User: What chemical problem does this site pose?

Expert: The target, a helix-turn-helix transcriptional regulator from Actinomadura, presents a hydrophobic patch bordered by charged side chains and exposed backbone. A minibinder has to cover the patch while accommodating its polar rim. All structures and binding changes here are computational predictions, not observations.

User: These are the sequences.

Target: MVVEPSAARRRLVMEGAVSGRGRLMAHGRVRLDAGKLRRLRLRRGLTVDGLAALTGGRVPARQLWEYEAGRRRCDPARYAQLCRALGVAPPELSEVGIAEAALSDLRHWAGLTADQAAGLLGVSSWSLLRAEREGRLPQGVGRGAFVVAAARAYMCSTRLVEVALRRAESRTTTRN

Starting binder, 76 residues: SELYEKFRAYFPGFDRSKFERMVRYARRNVRDFGSSDPDVYEYMLFLLNFFIANGLSPEFLDRLLEELEEEEEEED

The predicted pose of the binder on its target:
Amino acid sequence: MVVEPSAARRRLVMEGAVSGRGRLMAHGRVRLDAGKLRRLRLRRGLTVDGLAALTGGRVPARQLWEYEAGRRRCDPARYAQLCRALGVAPPELSEVGIAEAALSDLRHWAGLTADQAAGLLGVSSWSLLRAEREGRLPQGVGRGAFVVAAARAYMCSTRLVEVALRRAESRTTTRN
Amino acid sequence: SELYEKFRAYFPGFDRSKFERMVRYARRNVRDFGSSDPDVYEYMLFLLNFFIANGLSPEFLDRLLEELEEEEEEED
């Protein structure tokens, strides 16, 4: 057993991924704007409990307090439920606008986790997360085919997907 | 326009007035981020696909447009 006491039980650390990461990046977190959420709720005359009730309890009041305090980021499913309850499209509660959306933002607005989206796209979730961060696609995956598949899965234009990929590539290139 | 016909095909009772309100709604949201007219089109297409994918009713659209008008009145 390697020295790390904690490492022992996460052995799943399967180690194929031992590139210095024993876990997936924090990939399920929507960029929810806490201030926008609070302001919209108040404009609607809703208490936190009232909003939780409008979600049918799917987003508990405790989590809503944490979202508005900026102490918790919500997952894509809860984000979608908040948008539905408040009667707004996903970009309205987001920290980023549609023109600046990253590929992960488009996925989140579609209500998809990385695992769910990877399944729809026929890639591993690790490969999808890498594409989101770095703009790199797995060997053998055509860029055009990926863009079309992602646009279909995320219910957005291929242009938004392409721009998001280029933006990710620019970050990677600039880093070097 | 092609986008107008797509909205009308999906949303019964969708007319030119509602389309123009949708354009204002999208333009306002896009301007918060310093955007251009092509981004307005992308926002509206995103909204249409969002309605279709989530099975959102015409009432959701009406609610969304009512919020825009309330905000515009408050600015006056």

What does the first step, D39Q+F60Y in the binder, do?

Expert: The predicted effect is negative. In the starting helices, D39 rests on target A99 and F60 on target G87. The variant cannot be placed reliably, and neither substitution can be singled out.

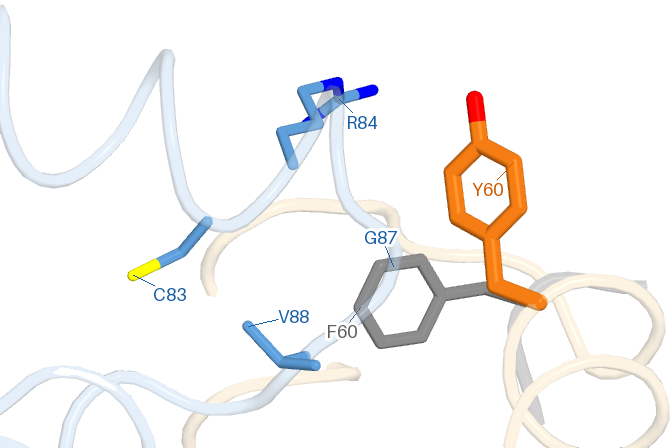
F60Y, overlaid on the earlier pose near target R84 and G87, with the old side chain gray, the new orange and target residues blue. Throughout, dashed lines are the polar contacts of just the one model drawn; some don't hold up in repeat predictions, and the text doesn't count them.

User: And F46W+F60Y?

Expert: This pair also has a negative predicted effect, with no dependable pose. F46, in helix 3, lies against target P90, P91, I98, W109 and C156. Tryptophan may crowd that patch, though F60Y confounds the comparison.

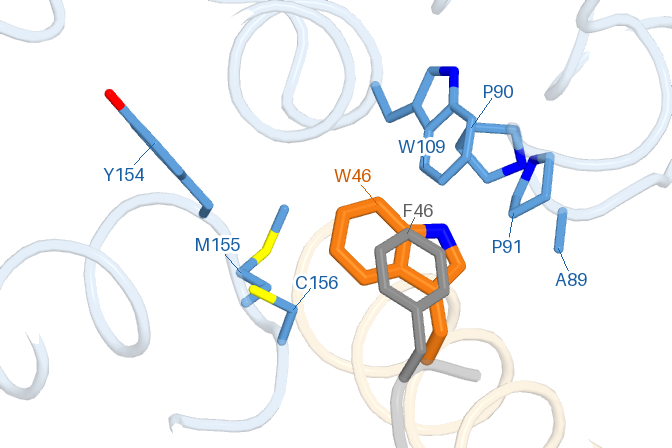
F46W near target P90, P91, W109 and C156.

User: What about E67D?

Expert: The predicted effect is positive. In helix 4, E67 forms a salt bridge with target R44; D67 bridges both R43 and R44. The shorter acid seems better placed between the arginines, although binder F46 loses target P90. This becomes the running best.

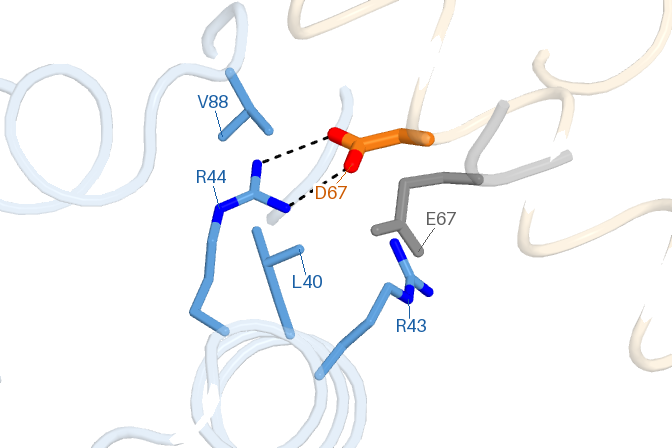
E67D beside target R43 and R44.

User: How does N49F+L64Q fare?

Expert: Its predicted effect is strongly negative, and its placement is uncertain. N49 hydrogen-bonds to the backbone of target V3 and touches V2 and M155, while L64 covers target V88. Phenylalanine cannot make that bond and glutamine is less hydrophobic, so either could be responsible.

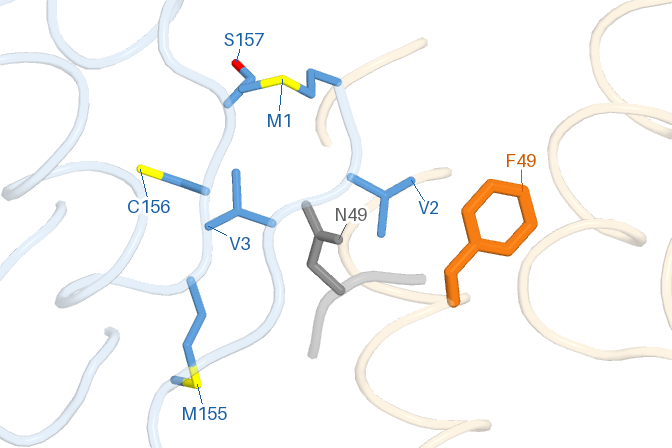
N49F, overlaid on the earlier pose, near target V2, V3 and M155.

User: What happens with P38Q+F46L?

Expert: A large positive effect is predicted, making this the running best. P38 has no steady partner, whereas Q38 reaches target R159. L46 keeps target P91, I98 and W109, exchanging C156 for P90. The pose shifts: binder E42 gains target I98, while Y25 and N29 lose contacts with target E92. Leucine may fit the patch better, but the pair shares the credit.

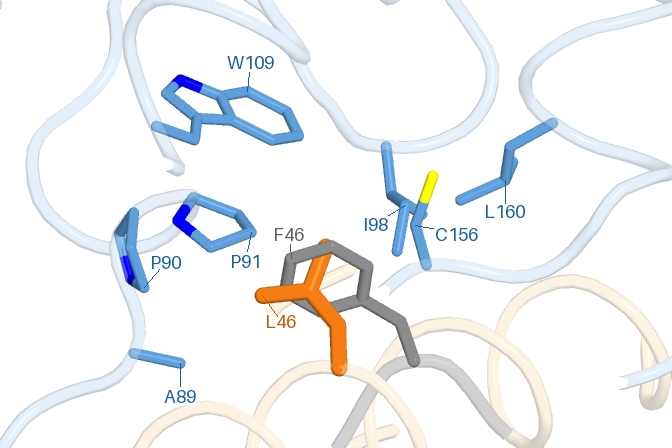
F46L among target P90, P91, I98 and W109.

User: And F60Y alone?

Expert: The predicted effect is neutral. Either ring sits on target G87, so the hydroxyl apparently adds little. The running best keeps F60.

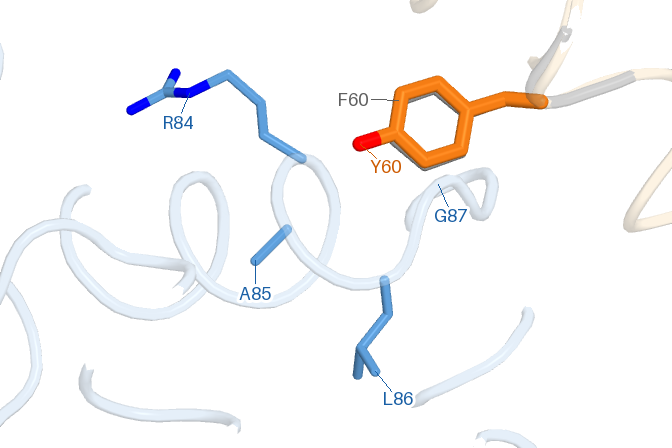
F60Y beside target G87.

User: What about F60Y+D67I?

Expert: Here the predicted effect is strongly negative. I67 touches target R44 but gives up the salt bridge and the contact with R43. Y60 leaves target G87 and only grazes R84. Since F60Y alone is neutral, losing the acid is the likelier cause.

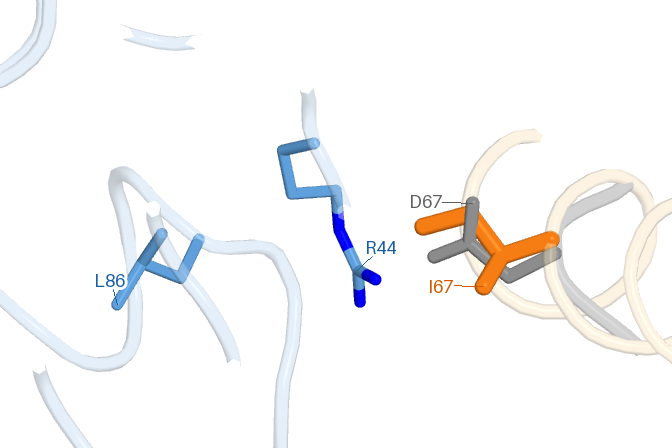
D67I near target R44 and L86, with the old binder overlaid on the new pose.

User: How about E42Q+L46D?

Expert: The prediction is a large negative effect, without a trustworthy pose. E42 hydrogen-bonds to target S157 and forms a salt bridge with R159. Glutamine removes that charge, while aspartate replaces the leucine in the hydrophobic patch. Both are plausibly costly.

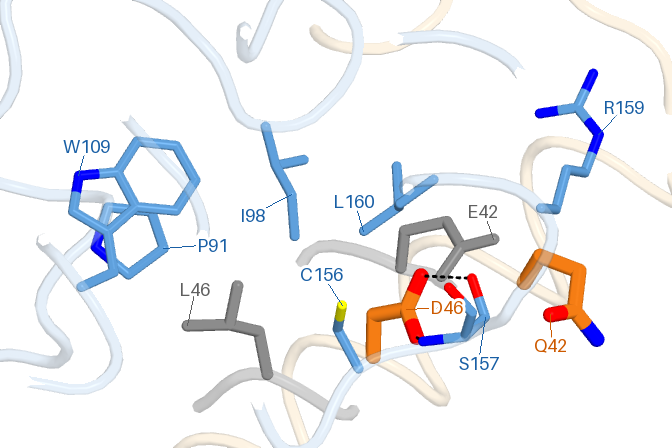
E42Q+L46D near target I98, W109, S157 and R159.

User: What does N29D do?

Expert: Its predicted effect is strongly negative. N29, in helix 2, just brushes target E92. Aspartate puts a like charge beside that glutamate, which suggests repulsion.

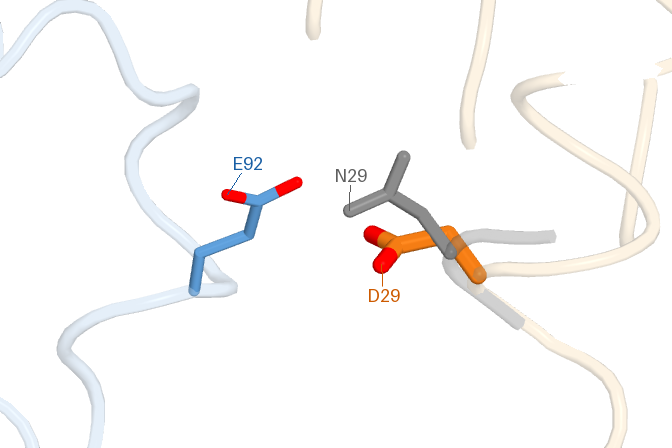
N29D near target E92, with the old binder overlaid on the new pose.

User: And A53K?

Expert: A strongly negative effect is predicted. A53 nestles against target R10 and M155. Lysine keeps M155 and hydrogen-bonds to the A110 backbone, and binder D39 gains a salt bridge to target R159. However, binder E42, F50 and E71 lose target I98, R84 and R43, respectively. The long side chain may unsettle the wider interface.

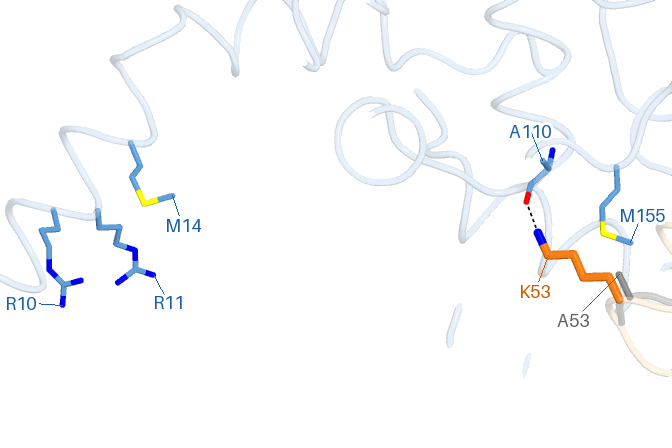
A53K near target R10, A110 and M155.

User: What comes of E42K?

Expert: The predicted effect is negative and large, with no credible placement. E42 lies against target I98 and L160 while pairing with S157 and R159. Reversing its charge probably turns attraction to R159 into repulsion.

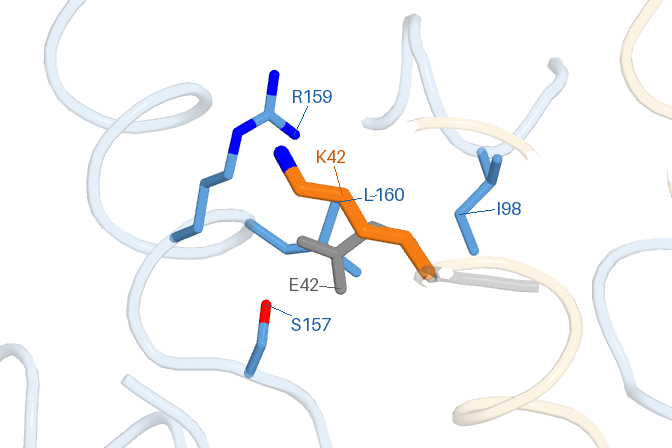
E42K, overlaid on the earlier pose, near target S157 and R159.

User: What about Y43L?

Expert: This substitution has a strongly negative predicted effect. Y43 rests on target P91 and hydrogen-bonds to E92. Leucine keeps only P91, and binder L56 loses target R84. Tyrosine's reach and hydroxyl both may matter.

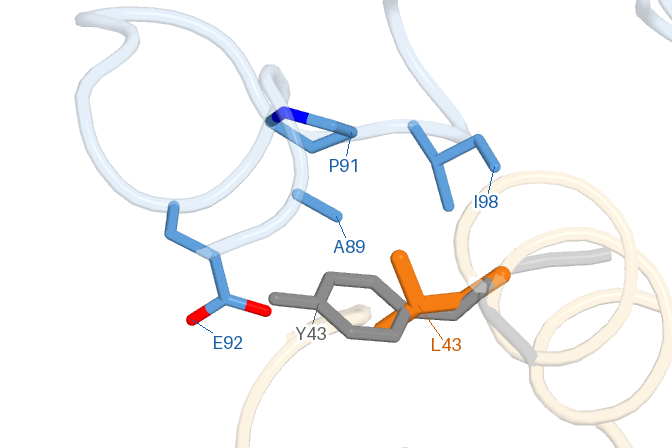
Y43L beside target P91 and E92.

User: And L45I+L64T?

Expert: The predicted effect is strongly negative, and the pose is unresolved. L45 contacts target V2, while L64 skims target R44, G87 and V88. Both replacements are beta-branched, which can disfavor helices, but such light contacts hardly explain the result.

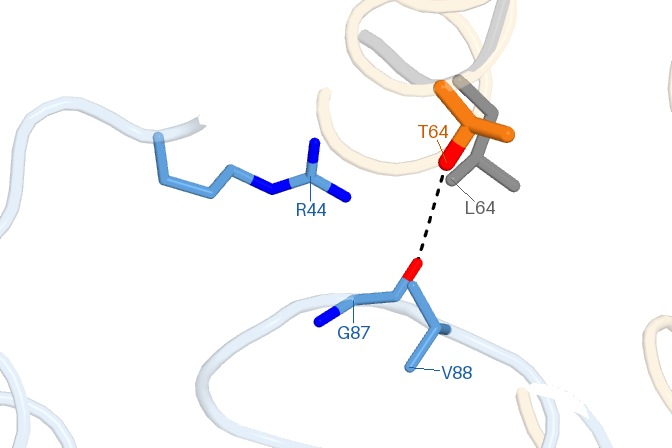
L64T near target R44, G87 and V88.

User: How does F51Y+R63K do?

Expert: The predicted effect is positive, giving a new running best. F51 scarcely reaches target G87, whereas Y51 sits against it and hydrogen-bonds to its backbone. K63 keeps the contact R63 makes with target R44, without the close approach of like charges. Either substitution could account for the gain.

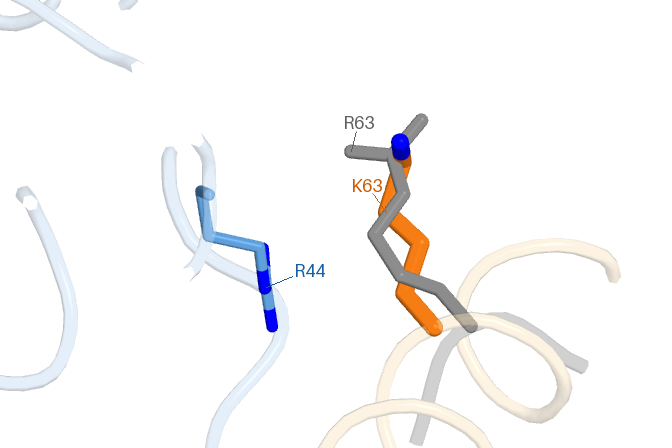
R63K beside target R44.

User: And L45E?

Expert: The predicted effect is essentially neutral. Glutamate loses leucine's contact with target V2, while binder D39 gains a salt bridge to target R159. These may offset each other. The running best keeps L45.

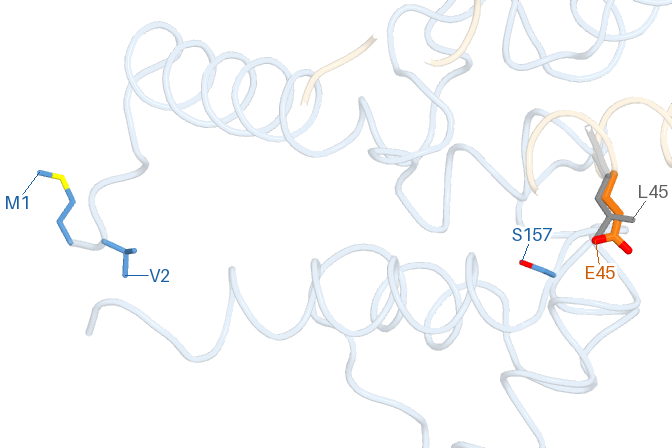
L45E near target M1, V2 and S157.

User: Which design is best overall?

Expert: The one carrying P38Q+F46L+F51Y+R63K+E67D. Its predicted effect relative to the start is strongly positive, and its interface is modelled with confidence.

Final binder: SELYEKFRAYFPGFDRSKFERMVRYARRNVRDFGSSDQDVYEYMLLLLNFYIANGLSPEFLDKLLEDLEEEEEEED

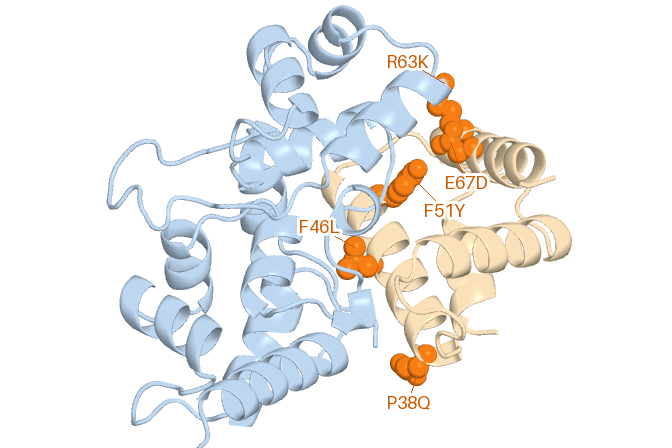
The final complex, with the target pale blue, the binder pale orange and substituted side chains as orange spheres.

User: What does this target want from a binder?

Expert: The predictions favor a hydrophobic center on helix 3, with L46 against target P90, P91, I98 and W109, and F50 against target C83, R84 and P90. Around it, they favor acids facing arginines: binder E42 at target R159, and binder D67, supported by E70, E71 and E74, at target R43 and R44. They also favor tyrosine at binder position 43 near target P91, and small alanine at 53. Binder N49 and Y51 supply hydrogen bonds to the backbone of target M155 and G87, though their individual value, like that of Q38, L46 and K63, is not isolated.

The predictions argue against an acid at binder position 29, lysine at 42 or 53, leucine at 43 and probably an uncharged residue at 67. Tryptophan or aspartate at 46 and polar residues at 64 are suspect, but appear only in pairs.